Nanobody substitutions against an AsnC family transcriptional regulator

How does a binder grip a surface where greasy side chains sit among charges, hydroxyls and backbone polar groups? This site on an AsnC family transcriptional regulator from Bifidobacteriaceae poses that problem across helices, strands and loops, and the binder is a nanobody. All structures and binding effects here are computed, not measured, and may be mistaken.

Target sequence: MSAYISLTPLDYTEASLIPDRLRDVDGIISCDAVSGSSSYLLMVRVASTRKLETLLNTIHAAVPVSTDTTMVLRRYFAK

Starting nanobody: QVQLQESGGGLVQAGGSLRLSCAASERLSSILVVGWFRQGPGKEREFAAAISTYGGHTYYADSVKGRFTISRDNDKNTVYLQMNSLKPDDTAVYYCAAIVNGKRIKVSNPGSYNYWGQGTQVTVSS

A model of the two together, with the target as the first chain:
């Protein structure tokens, strides 16, 4: 199952450390710097909702962020 | 709307300890950061400590690092400030504050905090 997780740093002066702290976390497919209300957007792939909860706990332990998760219900296409 | 109530202030001799409590009216999971600020006589309000409610990341001002410890109990919706090795210079009104949202958050900046408590007096005698 796939989801997007938006990250908002809890201290903007430390935000640049976030991608490196997350680079080796299993289940994170990509980490993009984005415009808008969040600083980063993760694409994640996990086996279950329980594994998603574990991944969120791992992210919060590794980096001081606020998260917002959007589940992918269906992927219509990918080019 | 978050209401914050501080408790645990009082008079203590130098070298002593106090533990402050900050009870929140909302679950800590709906709050991003709880922080403590203090304002001494004739001084401006200054940052003391903060904790992220998810993940438990802690932040301390240099003036209190090693002496103060911030912690939280999510089940009781309460954040604690354990203050050890107190000095007369620690005499201040201590304010609890909460960050619920924001775009450019800095935990040491009082401007990042959305809600504030009424304050509790801590007096350290020599």
């Amino acid at each position: 199952m796939s989801a997007y997780i938006s990250l908002t740093p809890l201290d903007y002066t430390e935000a640049s450390l976030i991608p490196d702290r997350l680079r080796d976390v299993d289940g994170i497919i990509s980490c993009d710097a984005v415009s808008g209300s969040s600083s980063y957007l993760l694409m994640v792939r996990v086996a279950s909702t329980r594994k998603l909860e574990t991944l969120l706990n791992t992210i919060h332990a590794a980096v001081p962020v606020s998260t917002d998760t959007t589940m992918v219900l269906r992927r219509y296409f990918a080019k | 709307q978050v209401q914050l109530q501080e408790s645990g202030g009082g008079l203590v001799q130098a070298g002593g300890s106090l533990r402050l409590s900050c009870a929140a009216s909302e679950r800590l999971s709906s709050i991003l950061v709880v922080g403590w600020f203090r304002q001494g006589p004739g001084k401006e309000r200054e940052f003391a400590a903060a904790i992220s409610t998810y993940g438990g990341h802690t932040y301390y001002a240099d003036s209190v690092k090693g002496r103060f410890t911030i912690s939280r109990d999510n089940d009781k919706n309460t954040v604690y400030l354990q203050m050890n090795s107190l000095k007369p210079d620690d005499t201040a009104v201590y304010y609890c504050a909460a960050i619920v949202n924001g775009k450019r958050i800095k935990v040491s900046n009082p401007g990042s905090y959305n809600y504030w408590g009424q304050g509790t007096q801590v007096t350290v005698s020599s």

Numbering is sequential along each chain and follows no antibody scheme. Every substitution is in the nanobody and is compared with the baseline, the best design so far.

Step 1. Problem: What does R104N, a shorter, neutral side chain in CDR3, do? Solution: It is predicted to destabilize the complex greatly. Arg104 lies against the target's Tyr12, whereas the variant has no reliable pose. Asparagine may be too short to cover the ring.

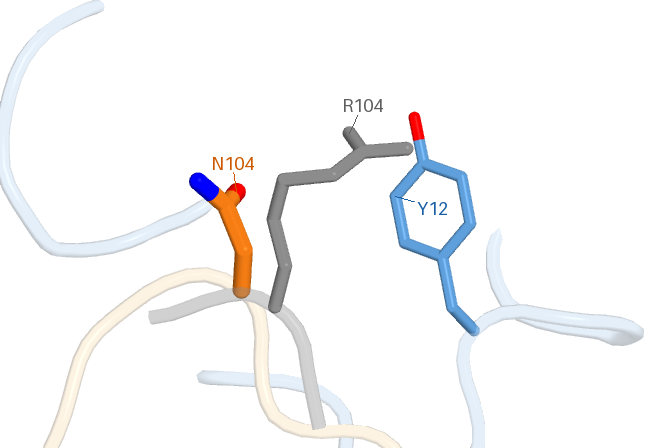
R104N beside target Tyr12, with the old side chain gray, the new one orange and target residues blue. Throughout, dashed lines are the polar contacts of just the one model drawn; only those that persist from model to model count as bonds in the text.

Step 2. Problem: How does I105V, removing one carbon in CDR3, fare? Solution: The variant is a much poorer predicted binder. Ile105 touches the target's Leu10 and forms a backbone-to-backbone hydrogen bond with its Tyr12. With valine, the model cannot place the nanobody confidently, perhaps because less of Leu10 would be covered.

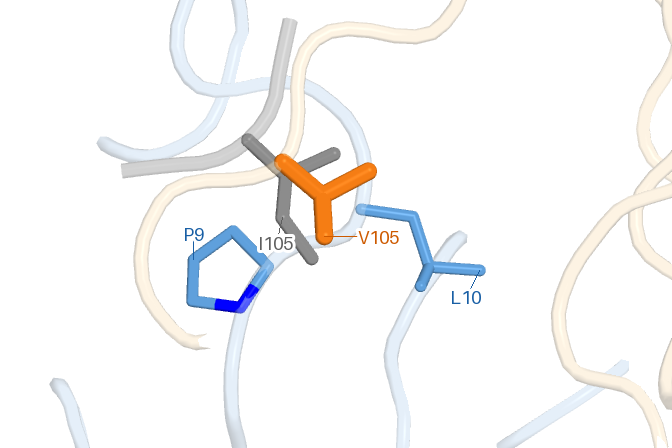
I105V with target Pro9 and Leu10.

Step 3. Problem: What follows from L32Y in CDR1? Solution: A large destabilization is predicted. Leu32 rests on the target's Leu10 and Ser66, but tyrosine yields no trustworthy arrangement. A rigid ring may fit this spot less well than leucine.

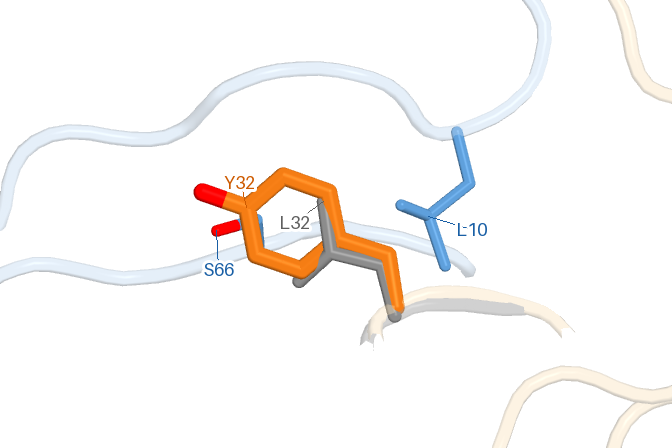
L32Y overlaid on the earlier pose, with target Leu10 and Ser66.

Step 4. Problem: What happens with I105W, a large aromatic in CDR3? Solution: Predicted binding is far poorer. No dependable pose replaces isoleucine's contacts with target Leu10 and Tyr12, so extra hydrophobic bulk alone seems unhelpful.

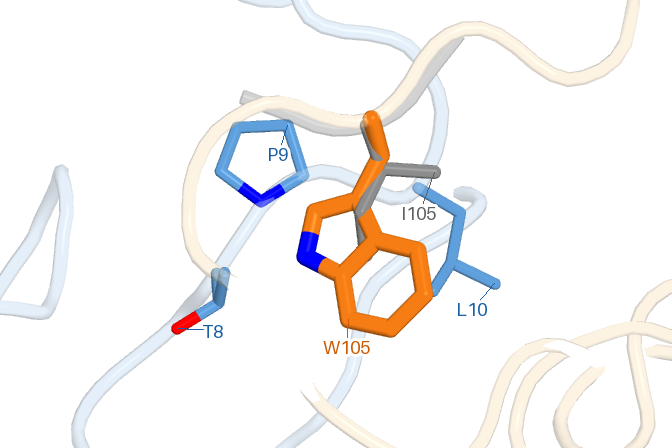
I105W overlaid on the earlier pose, with target Thr8, Pro9 and Leu10.

Step 5. Problem: And I105G, which removes that side chain? Solution: This is predicted to destabilize the complex severely, leaving its geometry uncertain. Glycine could still bond to the target's Tyr12 backbone, but it offers Leu10 no side chain and probably loosens the loop.

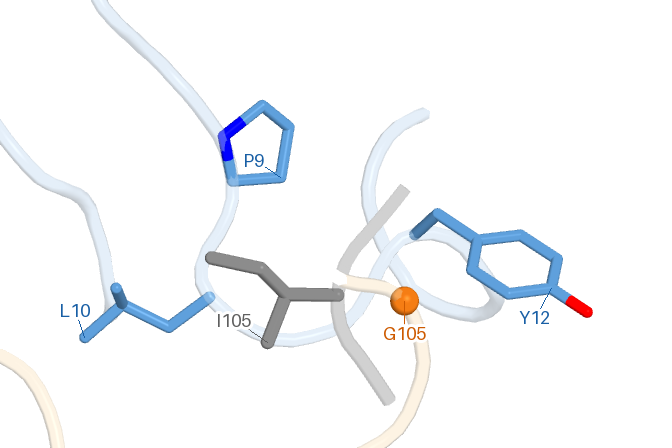
I105G overlaid on the earlier pose, with target Pro9, Leu10 and Tyr12.

Step 6. Problem: What does Y54K, trading a ring for a flexible cation in CDR2, do? Solution: It gives a better predicted binder and becomes the baseline. Tyr54 hydrogen-bonds to the target's Asn57 and leans on its His60, while Lys54 keeps only the His60 contact. That bond appears dispensable, though the contacts do not explain the gain.

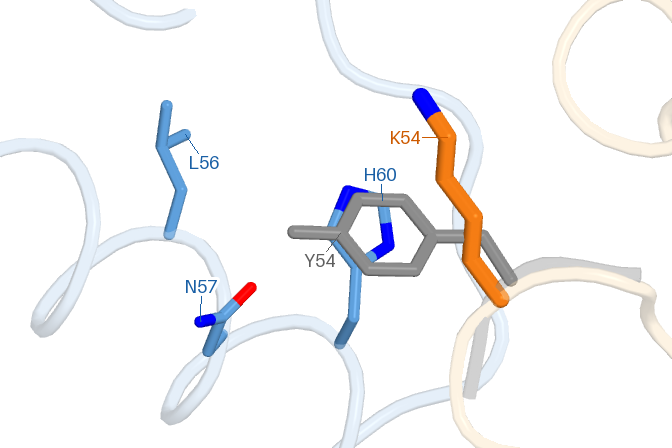
Y54K with target Leu56, Asn57 and His60.

Step 7. Problem: How does the small hydroxyl of R104S fare in CDR3? Solution: The variant is a poorer predicted binder. Serine only grazes the target's Tyr12, which arginine lies against. Together with asparagine's result, this suggests that reach matters, although both also remove a charge.

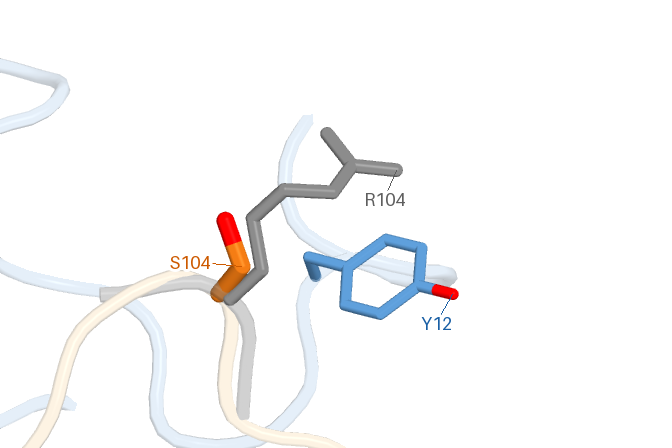
R104S with target Tyr12.

Step 8. Problem: What about L32F, a ring without a hydroxyl in CDR1? Solution: It is predicted to destabilize the complex. Phenylalanine meets target Leu10 and Ser66 just as leucine does, so the contacts give no clear cause. Both aromatics tried here lose, hinting at a preference for leucine's shape.

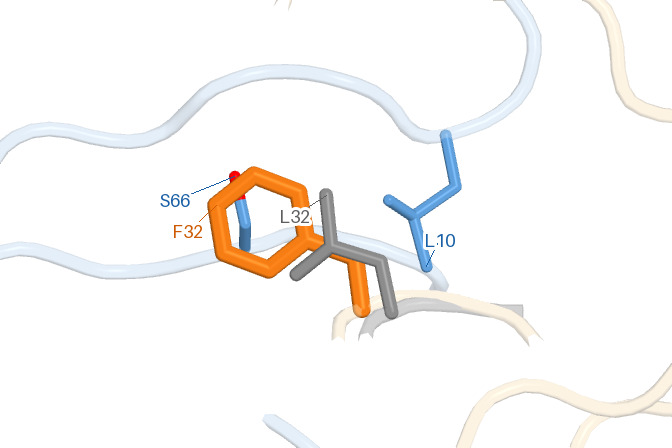
L32F with target Leu10 and Ser66.

Step 9. Problem: What comes of I105R, placing a long, charged side chain in CDR3? Solution: The result is a far better predicted binder, and the new baseline, carrying Y54K too. Arg105 retains the contact with target Leu10 and the backbone bond to Tyr12, and adds hydrogen bonds to Ser66 and the backbones of Thr8 and Pro9. Its hydrocarbon stem probably stands in for isoleucine while its guanidinium tip satisfies polar groups beyond. Elsewhere, the nanobody's Tyr59 now touches and hydrogen-bonds to target Glu14, and its Val107 gains a backbone hydrogen bond to target Asp11.

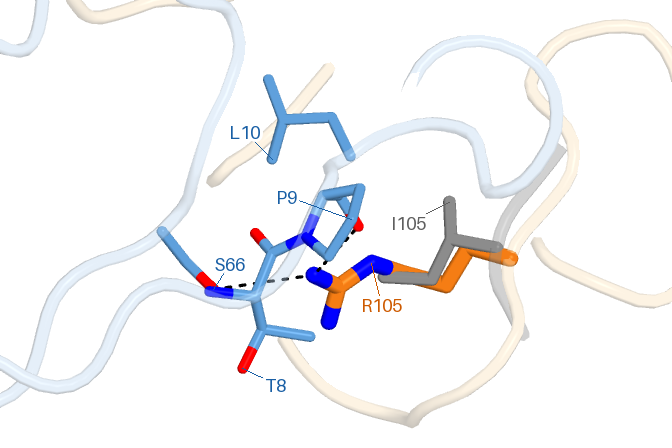
I105R with target Thr8, Pro9, Leu10 and Ser66.

Step 10. Problem: What does R105W do at the same position? Solution: Strong destabilization is predicted. Tryptophan keeps the target Leu10 contact and Tyr12 backbone bond, and hydrogen-bonds to Leu10's backbone. However, the bonds to Thr8, Pro9 and Ser66 vanish, and the nanobody's Arg104 leaves Tyr12. An indole apparently cannot replace arginine's spread of donors.

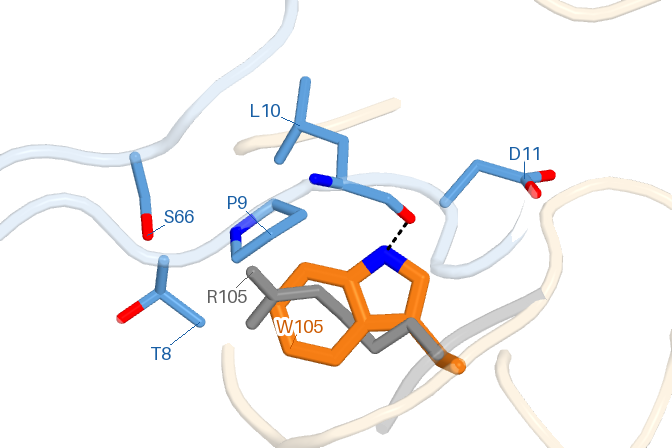
R105W with target Thr8, Pro9, Leu10, Asp11 and Ser66.

Step 11. Problem: How does S52A, deleting a hydroxyl in CDR2, compare? Solution: Predicted binding is essentially unchanged, and the baseline keeps serine. Either residue only brushes the target's Leu10, so the hydroxyl seems to contribute little.

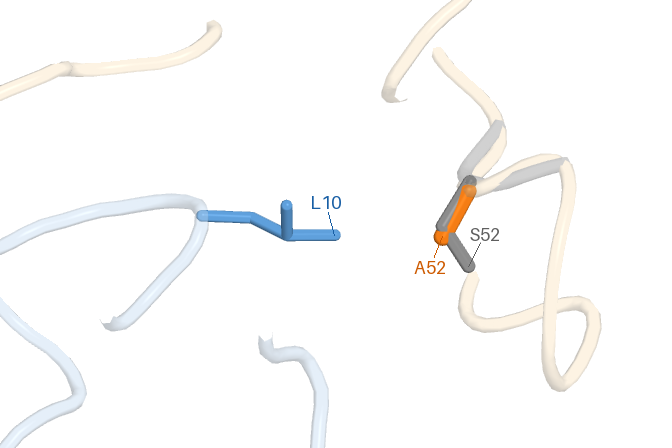
S52A with target Leu10.

Step 12. Problem: What is the effect of K54I, a branched hydrophobe in CDR2? Solution: The variant is a poorer predicted binder. Both side chains rest against the target's His60, leaving the difference unexplained by contacts. Lysine's charge or flexibility may suit this spot better than isoleucine or tyrosine does.

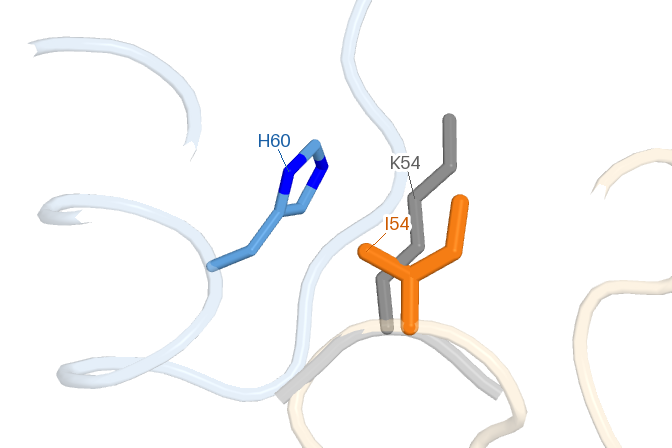
K54I with target His60.

Step 13. Problem: What happens when G55N adds an amide to CDR2? Solution: The complex is predicted to be greatly destabilized. Gly55 just skims the target's His60 and Ala61, and the asparagine variant has no credible placement. A side chain may crowd that helix or disturb a loop shape that glycine permits.

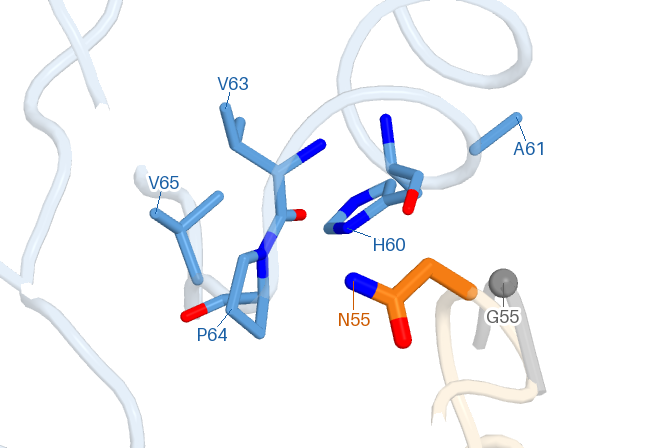
G55N overlaid on the earlier pose, with target His60, Ala61, Val63, Pro64 and Val65.

Step 14. Problem: How does V33A, a smaller side chain in CDR1, fare? Solution: It makes no real difference to predicted binding, and valine stays. Alanine still touches the target's Leu10. The nanobody's Leu32 loses contact with that residue while its Tyr59 and Val107 gain it, changes that may offset each other.

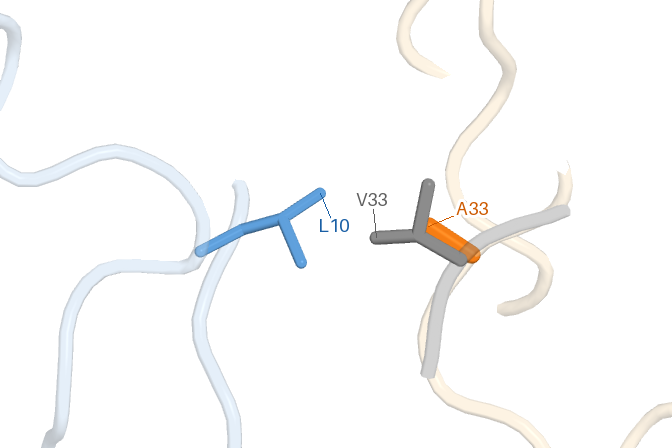
V33A with target Leu10.

Step 15. Problem: What does K106W, exchanging a cation for an aromatic in CDR3, do? Solution: It makes a much poorer predicted binder. Lys106 runs along the target's Asp11, Tyr12 and Thr13, whereas tryptophan leaves the docking uncertain. A slender, positive chain plausibly suits this acidic neighborhood better.

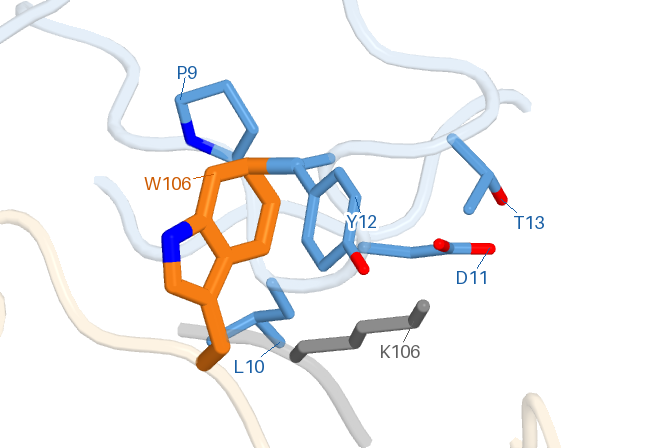
K106W with target Pro9, Leu10, Asp11, Tyr12 and Thr13.

Step 16. Problem: What about the flexible side chain of G55M in CDR2? Solution: It is predicted to destabilize the complex heavily. Methionine makes real contact with the target's His60, which glycine hardly reaches, yet the design suffers. Since asparagine also loses, limited room or a need for glycine's backbone freedom seems likely.

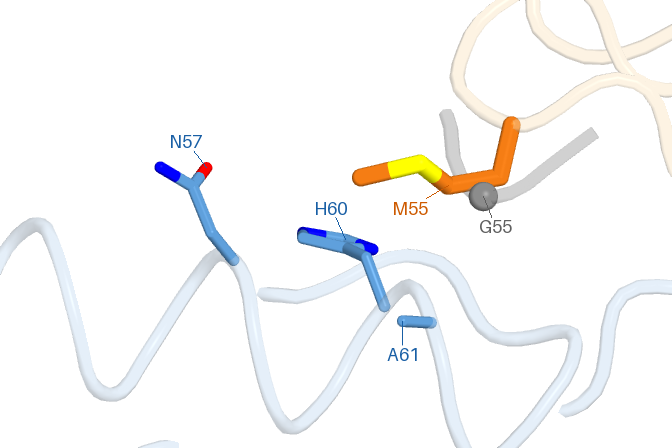
G55M with target Asn57, His60 and Ala61.

Step 17. Problem: How does R105Y, a phenol in CDR3, compare? Solution: The variant is a far poorer predicted binder. Tyrosine touches target Thr8 and Leu10 and keeps the Tyr12 backbone bond, but forfeits arginine's bonds to Thr8, Pro9 and Ser66. Nanobody Tyr59 also stops packing against target Glu14, as does Val107 against Asp11. Nonpolar contact seems a weak substitute for those hydrogen bonds.

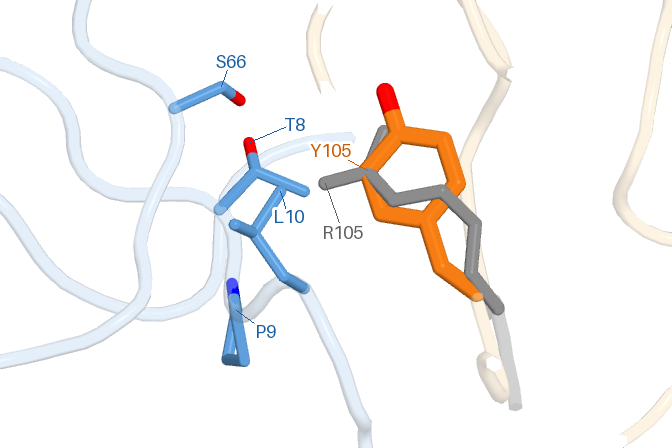
R105Y with target Thr8, Pro9, Leu10 and Ser66.

The best design overall carries Y54K and I105R. It is a far better predicted binder than the start, with a confidently modelled interface.

Final nanobody: QVQLQESGGGLVQAGGSLRLSCAASERLSSILVVGWFRQGPGKEREFAAAISTKGGHTYYADSVKGRFTISRDNDKNTVYLQMNSLKPDDTAVYYCAAIVNGKRRKVSNPGSYNYWGQGTQVTVSS

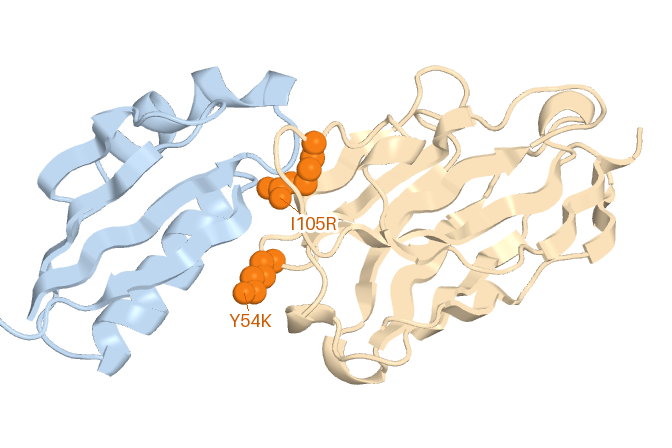
The final complex, with the target pale blue, the nanobody pale orange and the side chains that differ from the start as orange spheres.

What does this target want from a binder? The predictions favor arginine at nanobody position 105, combining a nonpolar stem on target Leu10 with hydrogen bonds to Ser66 and the Thr8 and Pro9 backbone. They favor long, positive neighbors too: Arg104 on target Tyr12, and Lys106 along Asp11 to Thr13. In CDR1, leucine is preferred at 32, against target Leu10 and Ser66. In CDR2, lysine is preferred at 54, against target His60, and glycine at 55.

The nanobody's His57 bonds to the backbone of target His60 and Val63, its Tyr59 engages Glu14, and its Val107 engages Asp11, though none of these is varied. Positions 33 and 52 tolerate alanine without predicted gain. The predictions disfavor aromatics at 32, 105 and 106, short side chains at 104 and 105, isoleucine at 54, and added bulk at 55.